Nanobody replacements against a calcineurin-like phosphoesterase

The most distinctive residue of this site is a phenylalanine on one of the target's strands, which joins a nearby tyrosine to form an aromatic patch under the nanobody's CDR2. The target is a calcineurin-like phosphoesterase domain-containing protein from Paenibacillus baekrokdamisoli. All structures and outcomes here are computed, and none has been tested at the bench.

Target sequence: MHSSGGLFHVPLCIIIGFPFFHEDSHHIYVHAGLNPQYENWKEQTKHEFMYIKEPFLNHPTTVDKIVVFGHTKAMDIHGKADVWFGGDKIGIDGGCAYGLQLNCLEIRGKNDYAVYSVNCSHHEQPSEADGIVLKKR

Starting nanobody: EVQLQESGGGLVQAGGSLRLSCAASGSISSIHEMGWYRQAPGKQREVVAVILPGGIRAYVDSVKGRFTISRDNAKNTVYLQMNSLKPEDTAVYYCNVAFDPRGLDQEWGKGTLVTVSS

The two are predicted to dock like this:
Amino acid sequence: MHSSGGLFHVPLCIIIGFPFFHEDSHHIYVHAGLNPQYENWKEQTKHEFMYIKEPFLNHPTTVDKIVVFGHTKAMDIHGKADVWFGGDKIGIDGGCAYGLQLNCLEIRGKNDYAVYSVNCSHHEQPSEADGIVLKKR
Amino acid sequence: EVQLQESGGGLVQAGGSLRLSCAASGSISSIHEMGWYRQAPGKQREVVAVILPGGIRAYVDSVKGRFTISRDNAKNTVYLQMNSLKPEDTAVYYCNVAFDPRGLDQEWGKGTLVTVSS
Repeated sequence: MHSSGGLFHVPLCIIIGFPFFHEDSHHIYVHAGLNPQYENWKEQTKHEFMYIKEPFLNHPTTVDKIVVFGHTKAMDIHGKADVWFGGDKIGIDGGCAYGLQLNCLEIRGKNDYAVYSVNCSHHEQPSEADGIVLKKR
Repeated sequence: EVQLQESGGGLVQAGGSLRLSCAASGSISSIHEMGWYRQAPGKQREVVAVILPGGIRAYVDSVKGRFTISRDNAKNTVYLQMNSLKPEDTAVYYCNVAFDPRGLDQEWGKGTLVTVSS
């Protein structure tokens, strides 16, 4: 992973793109999550990548990487719009469409994170979503 | 049933340091995420730092490199070492502790005031 002085905000769905997930050395990025019942998580259905909540949210993952996900807003997970750090998974959806927050997770390395948030009352736009900043260099 | 006791706040000059502590006591089955949040006058509460049992740490960008979160699992205590303090760090700092992996069962401290004078 590269880290530089530049910072950009990109919605999670744009980062994941085709084929519905993105993977680096320590993280798996998906829109909604991973079904822990699959031995090979890449074989789960498109619907699961896009919409899963349970059993993903309430069970340990079966992968050796941290799963970064959206779709389910953090307020519904831990009672705060702030990014949720679950240990094996990170929920970034701040619920901007509901007037809460737009979150940005900066990944600087394994277990080395920074967070940013902005209030959505002044920046609310239907197409915007929470994002991840992967520092270059 | 669970009580969070915060300490370490106060008045300090810019460039100074403070160490906040928050101890959890009472009927505690397990502790997962522990964290510090702050609310400045007229602003929304924001996350400052969080720490997990496995050592994962996250910080709001404005404090990274200056603040360090740590925990003592034997004492059920989380700390925030705050160095190179700036006037914009002035806020009420709140401890938050989660008692399950998802964070559904959690408690908040009552807050401790940190004032950084220029």

Numbering is sequential along each chain, with no antibody scheme applied. At the start, binder Val50, Leu52 and Ala58 rest against target Phe85, while binder Tyr59 pairs its backbone with target Tyr113 and Val115. In CDR3, binder Arg102 reaches target Glu54, Asn58, Asp76, Ile77 and Trp84. This is the first working design.

Leu52Phe/Pro101Phe gives a large predicted loss. Binder Leu52 originally lies against target Phe85, and binder Pro101 grazes target Trp84. With both phenylalanines the nanobody cannot be placed reliably, perhaps because the rings need more room than these positions offer.

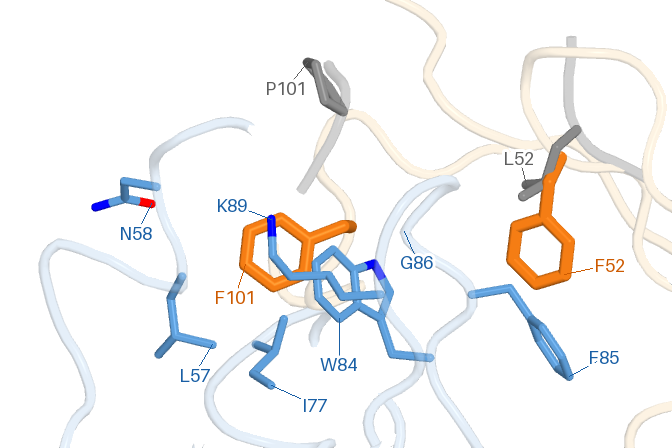
Leu52Phe/Pro101Phe is overlaid on the earlier pose near target Trp84 and Phe85, with old side chains gray, new ones orange and target residues blue. Only one of the repeated predictions is pictured each time, with dashes for its possible hydrogen bonds; the description keeps to bonds found in a majority of the models.

With Gly55Asp/Ala58Val, computed binding goes up. Position 55 in CDR2 has no lasting contact before or after. Binder Val58 meets target Phe85 and Tyr113 as alanine does, and its branched side chain plausibly fills that space better, though the two replacements are not tested separately. The backbone of binder Pro101 gains a hydrogen bond to target Trp84, while binder Arg102 loses its salt bridge to target Glu54. Both replacements enter the working design.

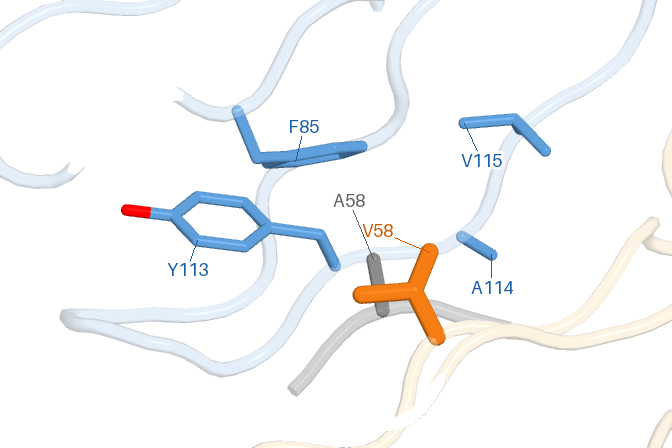
Ala58Val is shown with target Phe85, Tyr113 and Val115.

Arg102Glu/Leu104Asp is expected to hurt badly. In the working design, binder Arg102 hydrogen-bonds to target Asn58 and the Ile77 backbone and leans on Ile77 and Trp84, while binder Leu104 only brushes Ile77. The variant has no dependable pose. Glutamate cannot donate arginine's hydrogen bonds, which may be part of the reason.

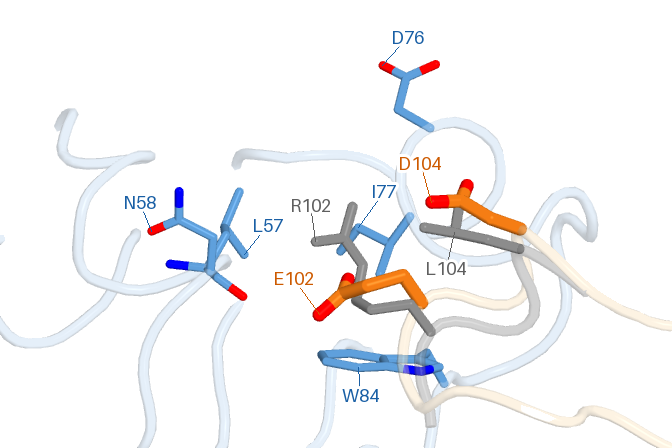
Arg102Glu/Leu104Asp appears beside target Asn58, Asp76, Ile77 and Trp84.

Tyr59Leu/Ala98Gln underperforms in silico. Binder Leu59 keeps the backbone pairing with target Val115, and Gln98 in CDR3 adds hydrogen bonds to target His78 and Lys80 where alanine has no steady contact. However, binder Lys64 loses its salt bridge to target Asp112, and binder Arg102 its bond to the target Ile77 backbone. Those losses may outweigh the additions.

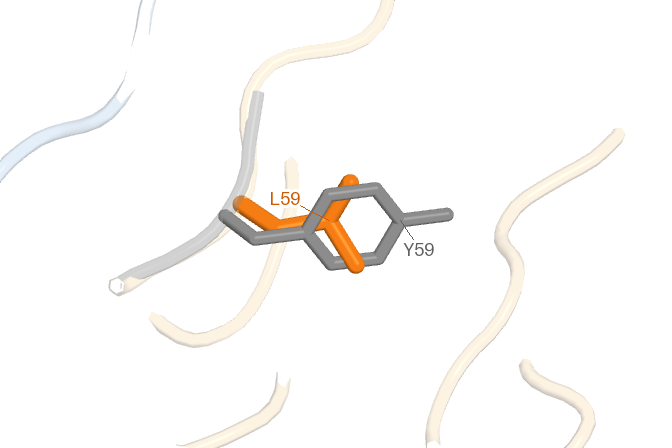
Tyr59Leu is shown with no target residue near enough to draw.

For Glu33Gln/Tyr59Leu, computed binding goes down sharply. Binder Glu33 in CDR1 has no persistent target partner, and binder Tyr59 bonds to target Val115 through its backbone, which leucine can also do. No reliable pose emerges, and the contacts do not explain why.

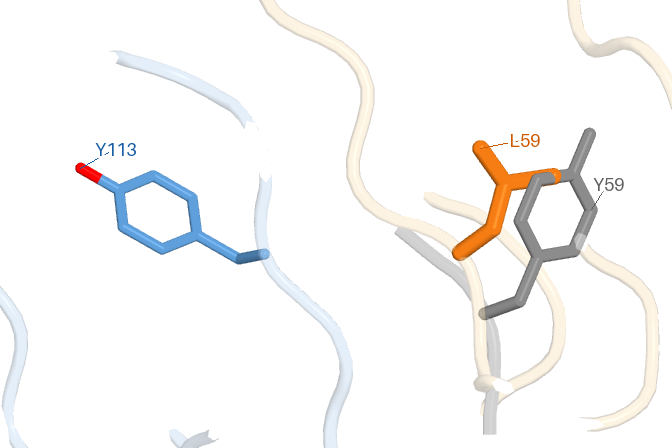
Tyr59Leu is drawn next to target Tyr113.

Pro101Lys/Gly103Asp is predicted to impair binding severely. Binder Lys101 keeps the backbone bond to target Trp84 and adds contact with Gly86 and a salt bridge to Asp88. Binder position 103 trades a glancing contact with target His78 for one with Ile77, and binder Arg102 loses its bond to the Ile77 backbone. Proline's rigidity or glycine's freedom may matter more to this loop than the new contacts.

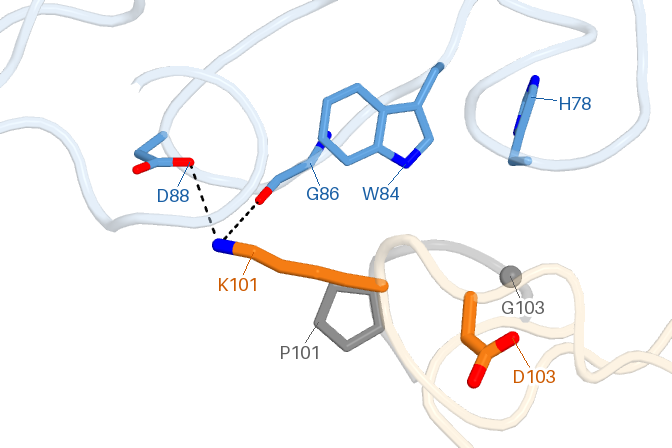
Pro101Lys/Gly103Asp is shown among target His78, Trp84, Gly86 and Asp88.

His32Phe/Tyr59Leu/Ala98Gln outperforms the working design in silico. In CDR1, His32 only skims target Phe85, whereas Phe32 settles against target Gly86, where the lack of a side chain can leave room for a flat ring. The pose shifts: binder Leu59 pairs with both Tyr113 and Val115 of the target, the binder Gly54 backbone bonds to target Asn111, and binder Gln98 hardly reaches target Lys80. Since the other two replacements give a predicted loss by themselves, Phe32 makes the difference in this combination. All three are carried forward.

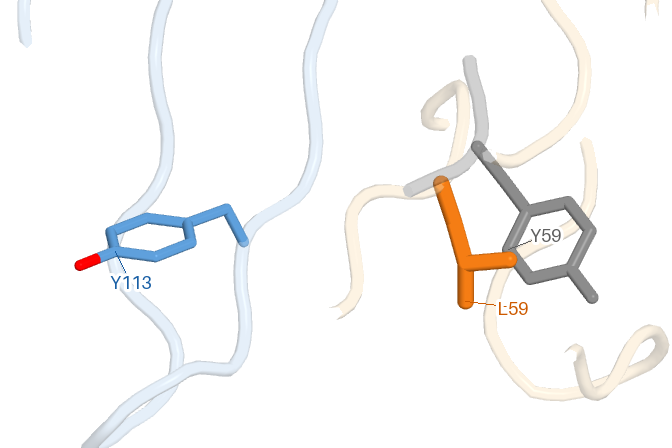
Tyr59Leu appears alongside target Tyr113.

Arg57Trp/Arg102Ser brings a large predicted loss. Beforehand, binder Arg57 pairs its backbone with target Asn111 and Tyr113, and binder Arg102 bonds to target Asn58 and the Leu57 backbone while touching Ile77. The variant finds no convincing placement. Serine is probably too short to stand in for arginine, though the tryptophan may also contribute.

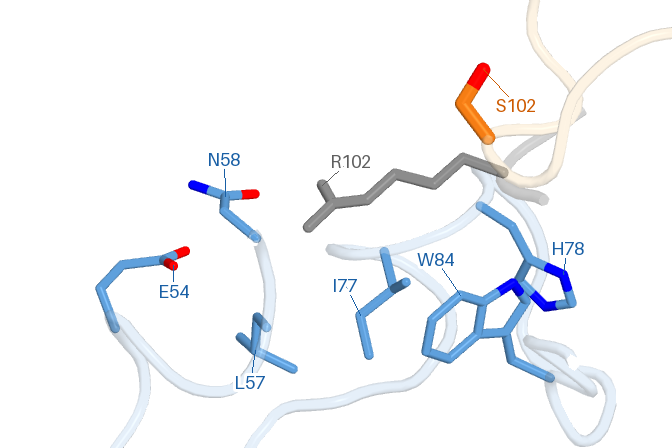
Arg102Ser is overlaid on the earlier pose near target Leu57, Asn58 and Ile77.

Computed binding falls steeply with Phe32Ser/Leu52Thr/Arg57Trp. Small polar side chains replace the binder groups covering target Gly86 and Phe85, and a bulky ring enters the CDR2 stretch paired with target Asn111 and Tyr113. Lost nonpolar contact is a reasonable guess, but there is no trustworthy pose to check it against.

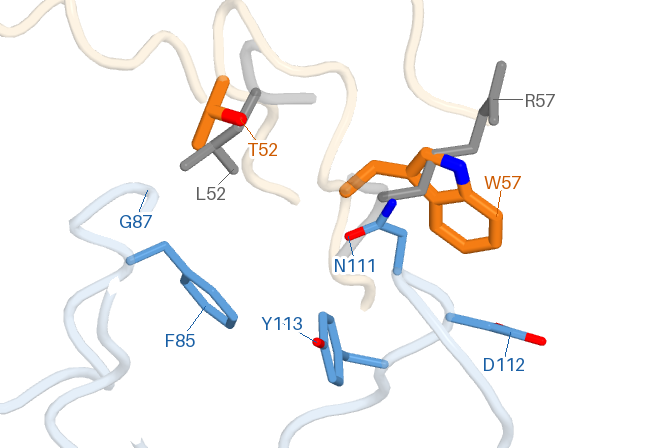
Arg57Trp and Leu52Thr are shown with target Phe85, Asn111 and Tyr113.

Gly54Asp/Pro101His underperforms by a wide margin in silico. Binder Asp54 lacks glycine's backbone bond to target Asn111, and binder Arg57 also lets go of that residue. Binder His101 keeps the bond to target Trp84 but loses proline's contact with Gly86. Again a glycine and a proline go together, so altered loop shape is a plausible cause.

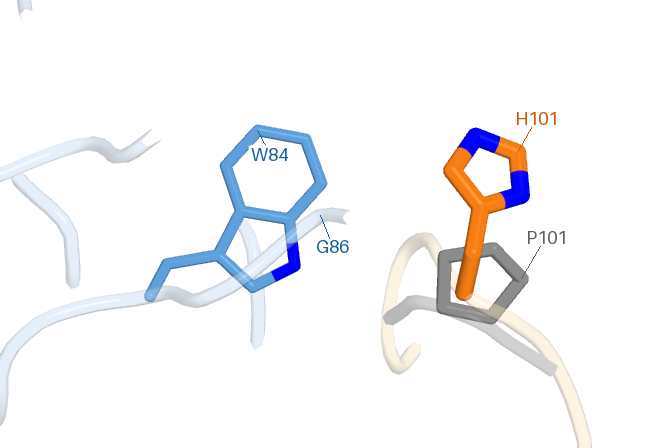
Pro101His is drawn beside target Trp84 and Gly86.

Val58Ala/Leu59Tyr, which restores two starting residues, is expected to hurt considerably. Binder Ala58 still meets target Phe85 and Tyr113 but lacks valine's reach to Val115. Binder Tyr59 keeps its backbone pairing, yet binder Gly54 and Arg57 lose their bonds to target Asn111. This suggests that the side chains at 58 and 59 help seat the rest of CDR2.

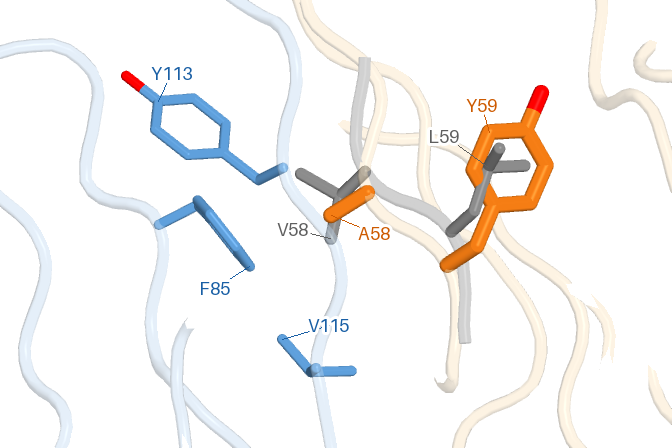
Val58Ala/Leu59Tyr appears with target Phe85, Tyr113 and Val115.

Asp55Leu/Leu59Ser/Arg102Pro produces a heavy predicted loss. Binder Asp55 has only a faint contact with target Asn111 to give up, but Leu59 belongs to the paired stretch and Arg102 engages target Leu57, Asn58 and Ile77. The variant's placement is uncertain. Proline removes arginine's hydrogen-bonding groups and may bend CDR3, although its share cannot be separated.

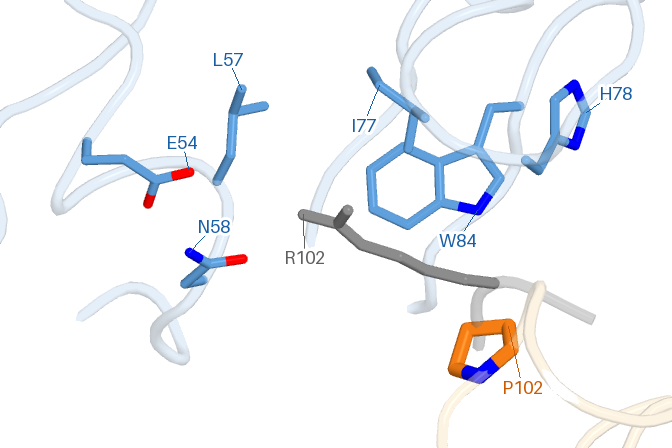
Arg102Pro is overlaid on the earlier pose beside target Leu57, Asn58 and Ile77.

Leu59Trp/Arg102Leu is predicted to impair binding greatly. Neither the pairing with target Tyr113 and Val115 nor the contacts around target Asn58 can be followed, since no clear pose results. Leucine could in principle still touch target Ile77, so arginine's length or polar tip may matter, or tryptophan may be too large at binder position 59.

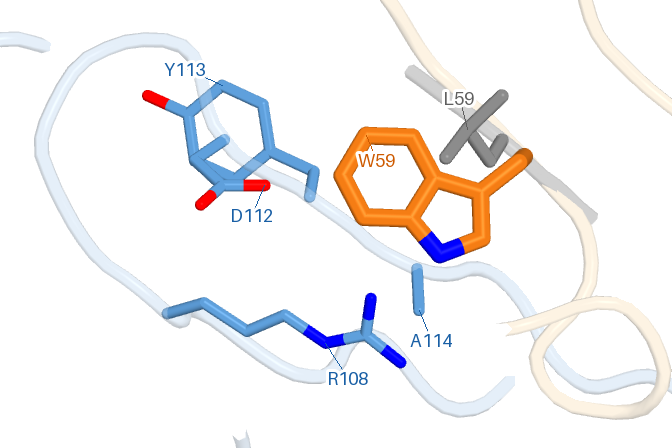
Leu59Trp is shown near target Arg108, Asp112, Tyr113 and Ala114.

Leu59Ile/Gln106Glu gives a predicted gain. Binder Ile59 retains the backbone bonds to target Tyr113 and Val115 and adds contact with Ala114. Beta-branched side chains favor extended backbones, which may suit this pairing. Binder position 106 in CDR3 has no stable contact in either form, so isoleucine is the likelier contributor, though a charge effect remains possible. Both join the working design.

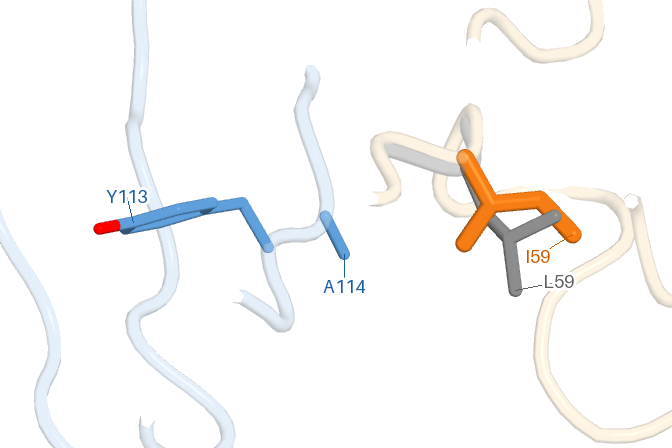
Leu59Ile is drawn with target Tyr113 and Ala114.

With Arg57Asp/Arg102Val, computed binding goes far down. In the working design, binder Arg57 pairs with target Asn111 and Tyr113, and binder Arg102 now just rests on target Ile77. The variant cannot be positioned with confidence. Shorter reach at 102 or the marked shift toward negative charge could be responsible.

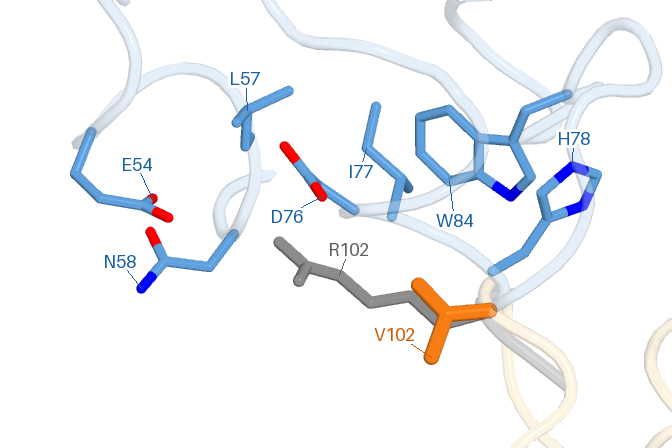
Arg102Val is overlaid on the earlier pose near target Asn58, Ile77 and Trp84.

The best design overall carries His32Phe/Gly55Asp/Ala58Val/Tyr59Ile/Ala98Gln/Gln106Glu. It far outperforms the start in silico, and its interface is modelled with confidence.

Final sequence: EVQLQESGGGLVQAGGSLRLSCAASGSISSIFEMGWYRQAPGKQREVVAVILPGDIRVIVDSVKGRFTISRDNAKNTVYLQMNSLKPEDTAVYYCNVQFDPRGLDEEWGKGTLVTVSS

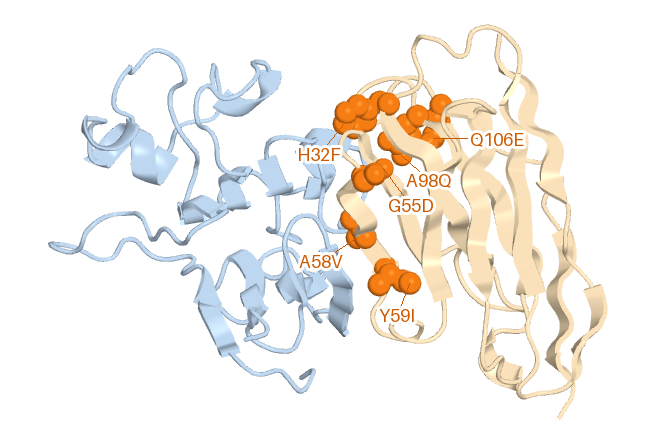
The whole final complex shows the target in pale blue and the binder in pale orange, with side chains that differ from the start as orange spheres.

The predictions favor a binder whose residues 57 to 61 pair backbone to backbone with target Asn111, Tyr113 and Val115. Branched nonpolar side chains suit this stretch: valine at 58 over target Phe85, Tyr113 and Val115, and isoleucine at 59 against target Ala114. Binder Leu52 and Ile56 also cover the aromatic patch, and a phenylalanine at 32 lies on target Gly86. From the framework, Tyr37 and Lys64 supply polar partners for target Lys80 and Glu106, respectively.

They also favor keeping binder Gly54, Pro101 and Arg102, the last beside target Ile77. Every design that replaces one of these shows a large predicted loss, although always alongside other replacements. Avoid shrinking the nonpolar contacts or disturbing the residues likely to shape those loops, and do not assume that an extra hydrogen bond or salt bridge will raise computed binding.